# Reshaping a nanobody's interface, swap by swap

The target is a bacterial pyridoxamine 5'-phosphate oxidase N-terminal domain-containing protein.

Target sequence: MIRLTEEMRDAINPALARGMPCLLVTAWQDGWPAAGFRGSMMVYDDQHLAYWERTRGREMASLRENPRVLVIFRDPVKRMGWKFYGVATIYEEGPIREQVMARTVPEELERDPERRGVAVLIRVDRITTLGGRVLQERGPGE

Starting nanobody, numbered sequentially along the chain: DVQLQASGGGSVQAGGSLRLSCVASQNISSFHNVGWYRQVPGSQRERVALINDVGTDYAGSVEGRFTISRDNAKNSIYLQMNNLKPEDSAVYYCRAVDMKIYWGQGTQVTVSS

Modelled complex:
Amino acid sequence: MIRLTEEMRDAINPALARGMPCLLVTAWQDGWPAAGFRGSMMVYDDQHLAYWERTRGREMASLRENPRVLVIFRDPVKRMGWKFYGVATIYEEGPIREQVMARTVPEELERDPERRGVAVLIRVDRITTLGGRVLQERGPGE
Amino acid sequence: DVQLQASGGGSVQAGGSLRLSCVASQNISSFHNVGWYRQVPGSQRERVALINDVGTDYAGSVEGRFTISRDNAKNSIYLQMNNLKPEDSAVYYCRAVDMKIYWGQGTQVTVSS
């Protein structure tokens, strides 16, 4: 069962301002990884992470062919963090895009003044500690 | 490995209707994201409709005219296309997602004025 916690939300949603942006890892079709920080990463609801994708770079291109993502949050001061494994859906228009945009931290929106970005919603399927111990996992059929 | 077989395309006059079907080779209840995409030669494949865990989503150009549905008992995904327009002419592909993305073979839709 997957349920993103208030602790996770309180750690992740303000993380850019604390200098701890999440790392997003995707996989290109040929197997090479792509990775980049996403300061807009947020706990969207108890099943999803989301972020505002203001670039159309390698990570977005790979998601069109391979939906699997890894999101890493690490707070070295509190010595805590998680790995989130999931599958991504890209919203180029519509209510989900508008909701994610509205909840995106100002620092990231200011880098997209024309609001050309898209929303990426990540359905979380497994959550581990940074060392890889499974904390939560979506069961068959959930 | 899952195979998707799309069918139901054809030629129709503007204003007409078509129903596309996509049959999976195995049970589709585990697919958390199913959808239809279309492609015109020389363009990128664009999303037409999807169903996922947050609901149903349509491209603005087809909203109100197209309806996506799924029937898990028949391992099938459908696209009902009403009030078709010449700009709807494209190759239509079904797509299903679990830990991988699966694409069906395309089915041609041609709408003449």
């Amino acid at each position: 069962m997957i349920r993103l916690t208030e602790e996770m939300r309180d750690a992740i949603n303000p993380a850019l301002a604390r200098g701890m942006p999440c790392l997003l890892v995707t996989a290109w079709q040929d197997g090479w990884p792509a990775a980049g920080f996403r300061g807009s990463m947020m706990v969207y609801d108890d099943q999803h992470l989301a972020y505002w994708e203001r670039t159309r770079g390698r990570e977005m291109a790979s998601l069109r062919e391979n939906p699997r993502v890894l999101v890493i949050f690490r707070d070295p001061v509190k010595r805590m963090g998680w790995k989130f494994y999931g599958v991504a859906t890209i919203y180029e228009e519509g209510p989900i895009r508008e909701q994610v945009m509205a909840r995106t931290v100002p620092e990231e929106l200011e880098r997209d003044p024309e609001r050309r970005g898209v929303a990426v919603l990540i359905r979380v399927d497994r959550i581990t500690t940074l060392g890889g111990r499974v904390l939560q996992e979506r069961g068959p059929g959930e | 490995d899952v195979q998707l077989q799309a069918s139901g395309g054809g030629s129709v006059q503007a204003g007409g209707s078509l129903r596309l079907s996509c049959v999976a080779s195995q049970n589709i209840s585990s697919f958390h994201n199913v959808g239809w995409y279309r492609q015109v030669p020389g363009s990128q494949r664009e999303r037409v409709a999807l169903i996922n865990d947050v609901g149903t989503d349509y491209a603005g150009s087809v909203e109100g005219r197209f309806t996506i549905s799924r029937d898990n008992a028949k391992n099938s995904i459908y696209l009902q296309m009403n009030n078709l327009k010449p700009e709807d002419s494209a190759v239509y592909y079904c797509r299903a997602v679990d830990m991988k993305i699966y694409w069906g073979q395309g089915t041609q839709v041609t709408v003449s004025s």

All structures and binding changes here are a computational model's predictions, not experimental observations.

## CDR1 and CDR2 against the target's strands

Round 1 applies D53Y to the starting design, our reference, and the result is a large predicted loss. Asp53, in the binder's CDR2, hydrogen bonds to His48 on a target strand. With tyrosine there, the complex cannot be modelled reliably. A bulky neutral ring is probably a poor substitute for a short carboxylate beside that histidine.

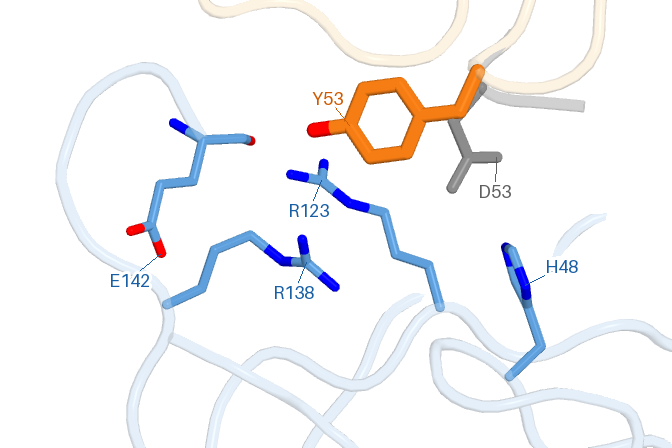
D53Y laid onto the reference pose near target His48 and Arg123, with the old side chain gray, the new one orange and target residues blue. Each close-up shows one of several predicted models, with close polar atoms joined by dashes; the text follows the consensus of the predictions, so the two can differ.

Round 2 combines N33L+D53E, and predicted binding is much weaker. In the reference, CDR1's Asn33 hydrogen bonds to target Thr89, while Asp53 bonds to His48. Leucine has no polar side-chain group, and glutamate carries its charge one carbon farther out. No dependable pose emerges, and either swap could be responsible.

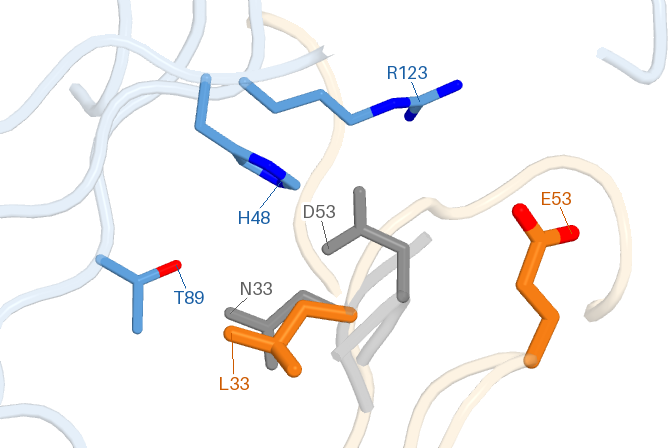
N33L+D53E laid onto the reference pose, with target His48, Thr89 and Arg123.

In round 3, D57N is predicted to be harmful. CDR2's Asp57 packs against target Tyr91, and asparagine does the same, so the contacts do not explain the result. Because the two side chains are nearly identical in shape, the missing negative charge is a possible cause.

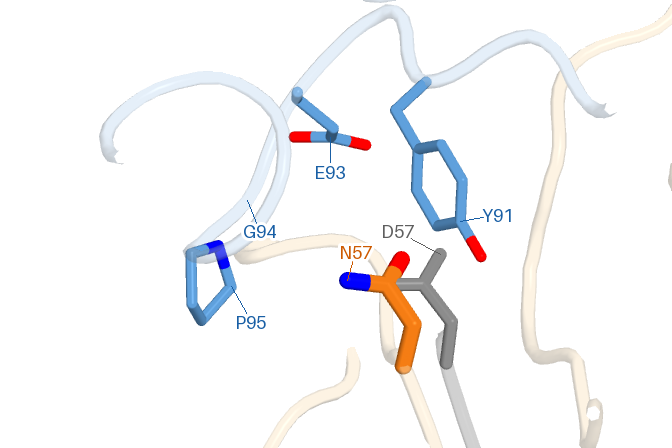
D57N beside target Tyr91, Glu93, Gly94 and Pro95.

## The face from Arg68 to Tyr91

Round 4 moves to CDR3 with M99K, and predicted affinity decreases. Binder Met99 lies against target Arg68 and also forms a backbone hydrogen bond with it. The lysine variant's placement is uncertain. Methionine can rest along an arginine without any charge conflict, whereas lysine would plausibly be repelled. The reference stays unchanged.

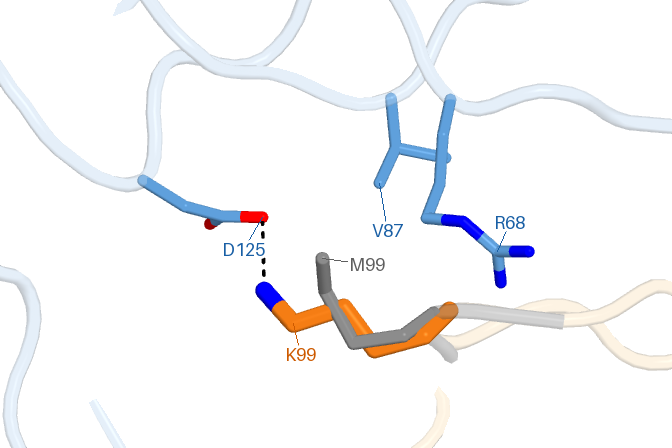
M99K near target Arg68, Val87 and Asp125.

N52V, in round 5, has a strongly negative predicted effect. Asn52 of CDR2 makes a hydrogen bond to target Tyr91 that valine's hydrocarbon side chain cannot reproduce. The variant finds no convincing binding position, which suggests that the amide helps to anchor this loop.

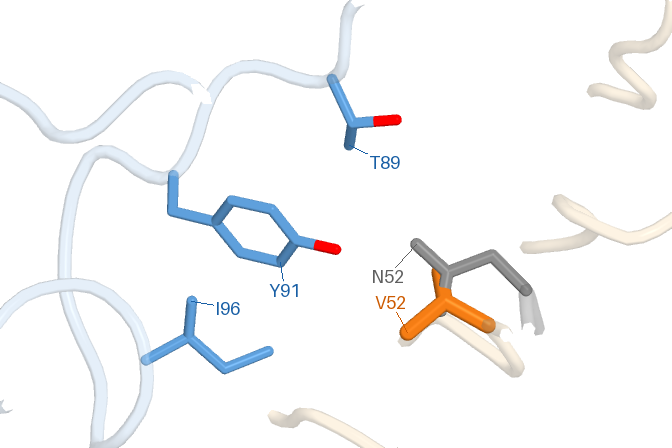
N52V with target Thr89, Tyr91 and Ile96.

Round 6 tests H32Y, which is predicted to be harmless but no improvement. Histidine at this CDR1 position leans on target Val87 and Arg123, and tyrosine meets the same pair. One flat ring apparently serves as well as the other, so the reference keeps His32.

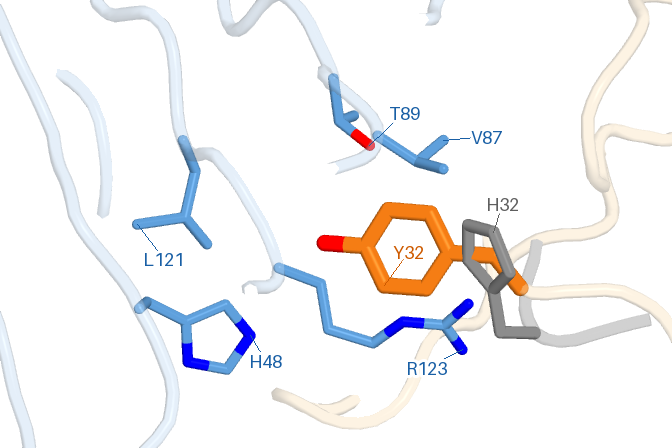
H32Y among target His48, Val87, Thr89, Leu121 and Arg123.

With N52E+K100L in round 7, predicted affinity falls sharply. Binder Asn52 had supplied the bond to Tyr91, while CDR3's Lys100 only grazed target Pro67. The variant has no trustworthy pose. Round 5 makes position 52 the likelier cause, as neither valine nor charged glutamate offers asparagine's side-chain hydrogen bond donor, but the two swaps are not tested separately.

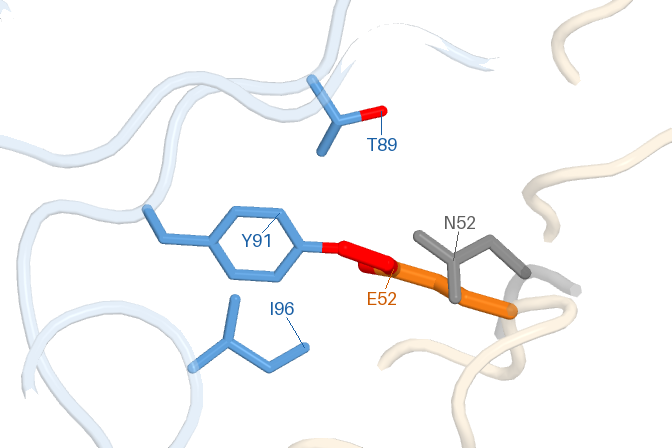
N52E near target Thr89, Tyr91 and Ile96.

Round 8 introduces N33T and yields a predicted gain. The contacts do not account for it: Asn33's hydrogen bond to target Thr89 gives way to a faint touch, and binder Val54 stops packing on target Leu121. Threonine is compact and branched, so it may suit the local shape of CDR1 better while remaining polar. This variant becomes the reference.

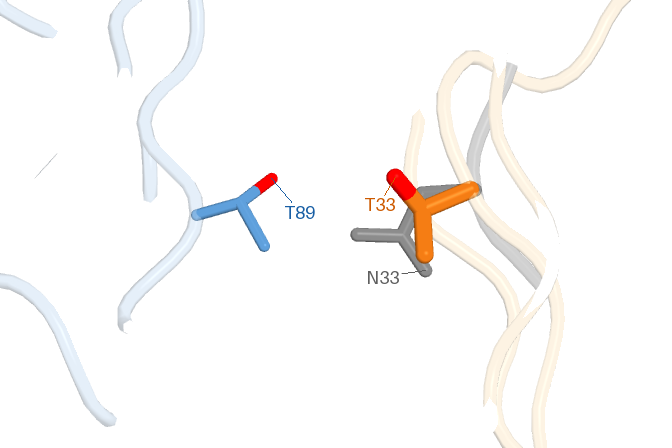
N33T next to target Thr89.

## The flanks near Glu93 and Pro67

Round 9 repeats D57N on the Thr33 reference, and predicted binding is weaker. Asn57 preserves the packing on target Tyr91 and even adds a hydrogen bond to the backbone of target Glu93, while binder Val54 loses its contact with His48. Aspartate is thus preferred on both backgrounds, and an extra hydrogen bond does not guarantee a better design.

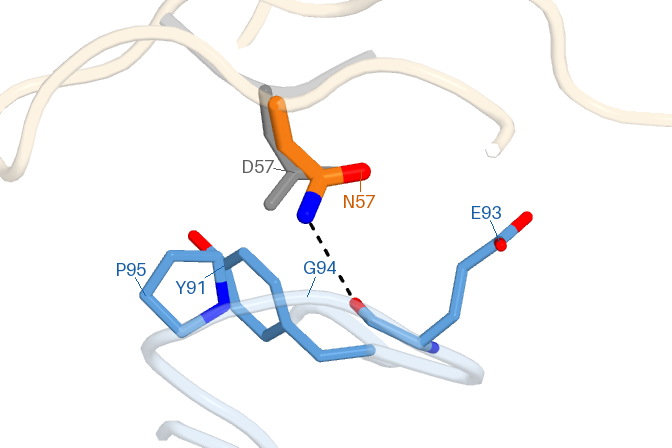
D57N alongside target Tyr91 and Glu93.

In round 10, I101V brings a predicted loss. Ile101 of CDR3 rests on target Glu65 and Pro67, where a helix runs into a loop, and valine reaches both as well. Elsewhere, binder Asp53 gains packing on target Arg123, and binder Arg95 bonds to the backbone of target Arg64. These additions leave the loss unexplained, though valine, one carbon smaller, may cover the patch less fully.

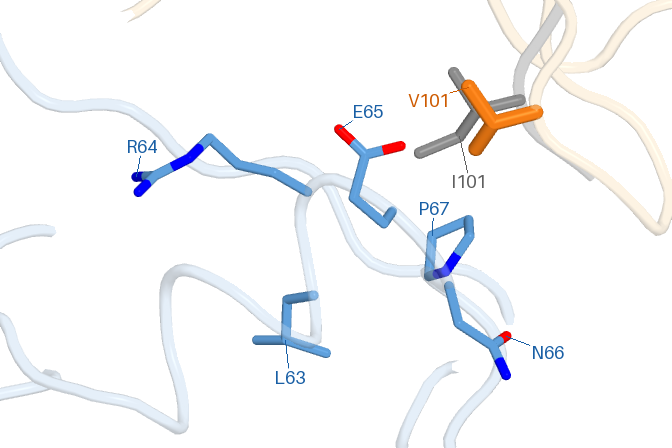
I101V against the target stretch from Leu63 to Pro67.

Round 11 joins the two as D57N+I101V, and the predicted effect is strongly negative. Asn57 still meets target Tyr91 and Val101 still meets Glu65 and Pro67, but binder Val54 again leaves His48. Each swap is unfavorable alone, and their costs appear to accumulate even though the residues keep their partners.

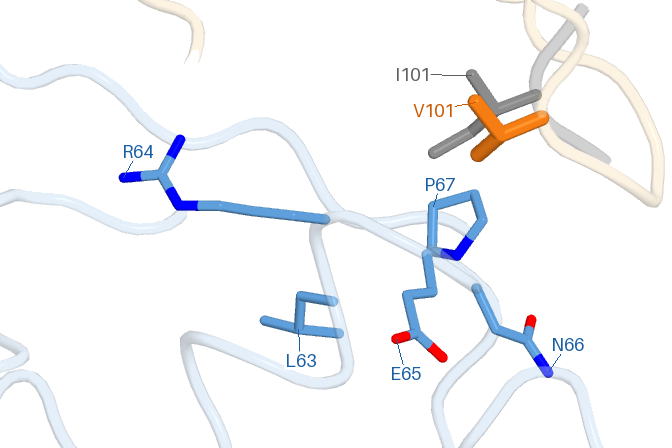
I101V with target Arg64, Glu65, Asn66 and Pro67.

Y58D, the swap in round 12, is predicted to be harmful. CDR2's Tyr58 only brushes target Glu93, and aspartate makes no lasting contact with the target. So small a contact change explains little. The ring may support the nanobody's own structure, or the added negative charge may be unwelcome near a glutamate.

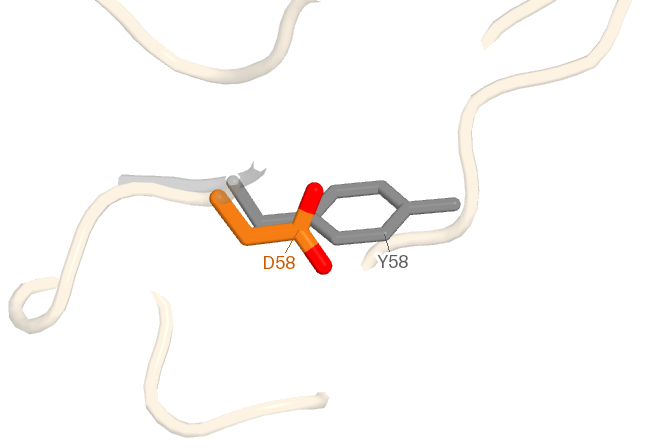
Close-up of Y58D, with no target residue near enough to draw.

Round 13 makes T56I, and predicted affinity is essentially unchanged. Neither threonine nor isoleucine at this CDR2 position holds a steady contact with the target. The added hydrophobic surface seems to have nothing to pack against, and Thr56 stays in the reference.

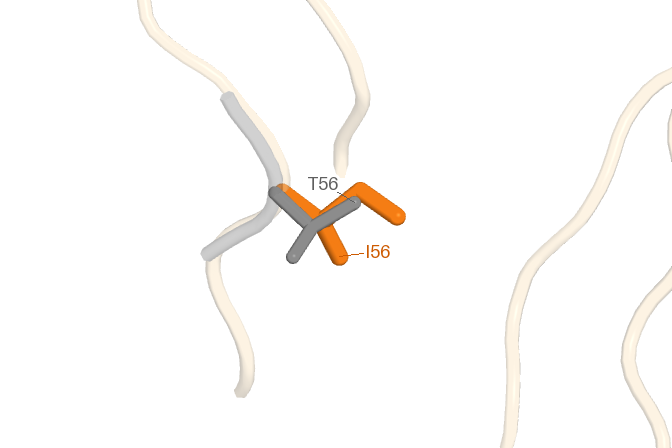
Close-up of T56I, with no target residue within drawing range.

For D98L in round 14, the model predicts much weaker binding. Asp98 in CDR3 lightly touches target Pro67 and Val87, and leucine keeps neither contact consistently. Such slight contacts hardly account for so large a change. The aspartate may instead shape the loop that presents its neighbors, Val97 and Met99.

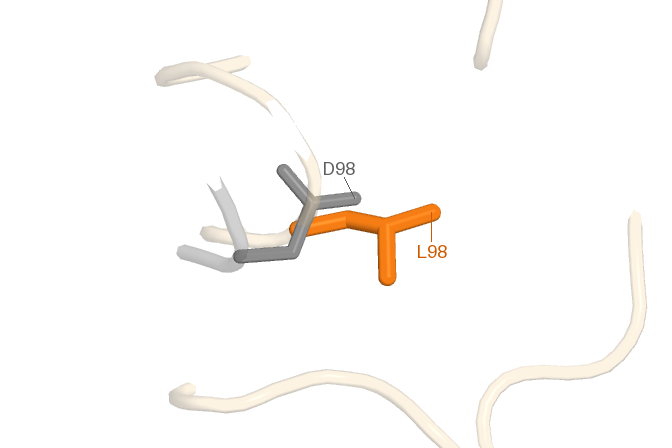
Close-up of D98L, where no target residue lies close enough to appear.

Round 15 pairs M99E+I101V, and predicted affinity decreases. Binder Glu99 still packs on target Arg68, but Met99's backbone hydrogen bond is gone, and no salt bridge appears despite the opposite charges. Val101 retains Pro67 and loses Glu65. Since I101V is already unfavorable alone, glutamate's own effect is unclear, but it does not rescue the pair.

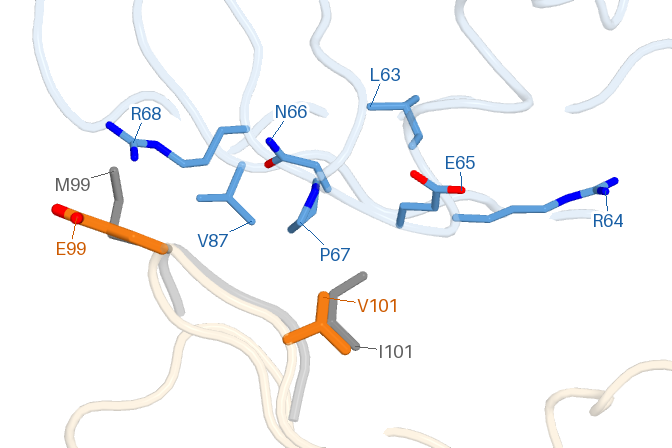
M99E+I101V with target Glu65, Pro67, Arg68 and Val87.

## Around Arg123 and Leu121

In round 16, H32A+K100F is predicted to be helpful. Ala32 keeps the packing that histidine had on target Val87 and Arg123. Phe100 skims Pro67, as lysine did, and now Arg68 too. The clearer changes lie in CDR1, where Ser30 and Phe31 gain backbone hydrogen bonds to Arg123 and Thr33 gains a hydrogen bond to Thr89.

The small alanine may let CDR1 settle closer, and removing lysine's charge near Arg68 may also help. Neither swap is isolated, so the credit belongs to the pair. Both join Thr33 in the new reference.

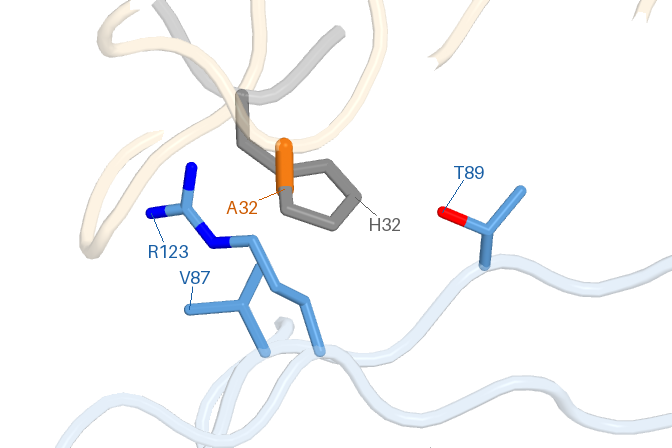
H32A facing target Val87, Thr89 and Arg123.

Round 17 follows with A32S, for a predicted loss. Ser32 stays against target Arg123 but gives up Val87, and binder Phe31 loses its backbone bond to Arg123. Serine is small too, so size alone is not enough. Alanine, histidine and tyrosine all reach Val87, which suggests that this spot needs a methyl group or a ring face more than a short polar side chain.

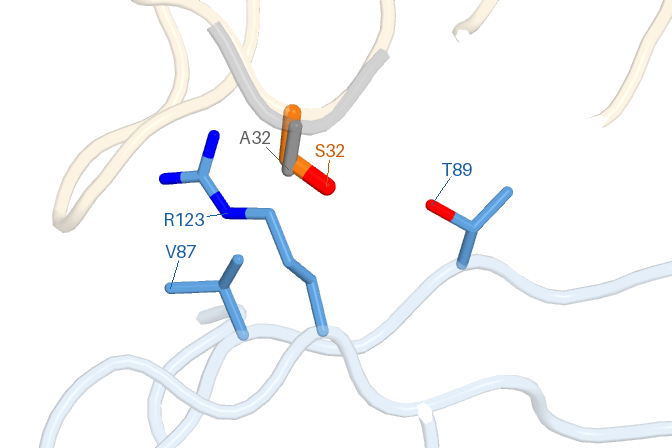
A32S near target Val87, Thr89 and Arg123.

Round 18 tries V54I+T56I, and predicted binding is far weaker. In the reference, CDR2's Val54 sits against target His48, Ile96 and Leu121. Isoleucine keeps these and adds Tyr44, while binder position 56 trades a light touch on Ile96 for one on Pro95. Meanwhile, CDR1 loses both the Phe31 bond to Arg123 and the Ala32 packing on Val87.

Extra bulk in CDR2 may shift the neighboring loop. T56I was neutral earlier, which points toward V54I, but that was on a different reference and does not settle the matter.

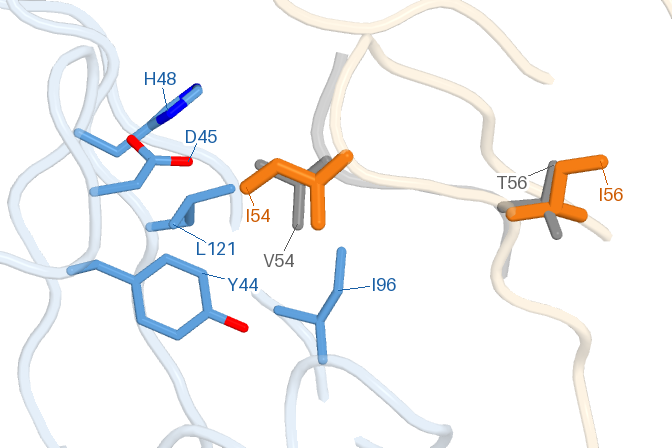
V54I+T56I with target Tyr44, Asp45, His48, Ile96 and Leu121.

## What this target wants from a binder

The best design overall is the one from round 16, carrying H32A+N33T+K100F. Its predicted binding is much stronger than that of the starting nanobody, and its interface is modelled with moderate confidence.

Final sequence: DVQLQASGGGSVQAGGSLRLSCVASQNISSFATVGWYRQVPGSQRERVALINDVGTDYAGSVEGRFTISRDNAKNSIYLQMNNLKPEDSAVYYCRAVDMFIYWGQGTQVTVSS

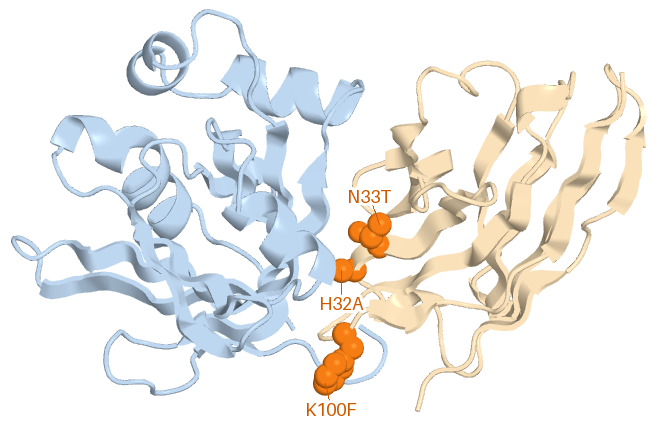
The final complex, with the target pale blue, the binder pale orange and the side chains that differ from the start as orange spheres.

In CDR1, the predictions favor compact side chains against the target's strands. Ala32 packs on Val87 and Arg123, Thr33 packs on and bonds to Thr89, and binder residues 30 and 31 make backbone hydrogen bonds to Arg123.

In CDR2, they favor an amide at position 52 to bond with target Tyr91, an aspartate at 57 against the same ring, and a modest hydrophobe, Val54, among His48, Ile96 and Leu121. Asp53 and Tyr58 are worth keeping, although neither is a main contact in the final model. Framework Arg47, never swapped, adds a salt bridge to target Glu93.

In CDR3, they favor nonpolar packing, with Val97 on target Pro67, Met99 along Arg68 and the full length of Ile101 over Glu65 and Pro67. Asp98 should stay despite its sparse contacts, and Phe100 is supported only in combination with Ala32.

The predictions argue against serine at binder position 32, replacing the amide at 52, a bulky ring at 53, enlarging 54 and 56 together, and a positive charge at 99. They also disfavor the seemingly mild D57N and I101V, which keep their target partners and still lower predicted affinity.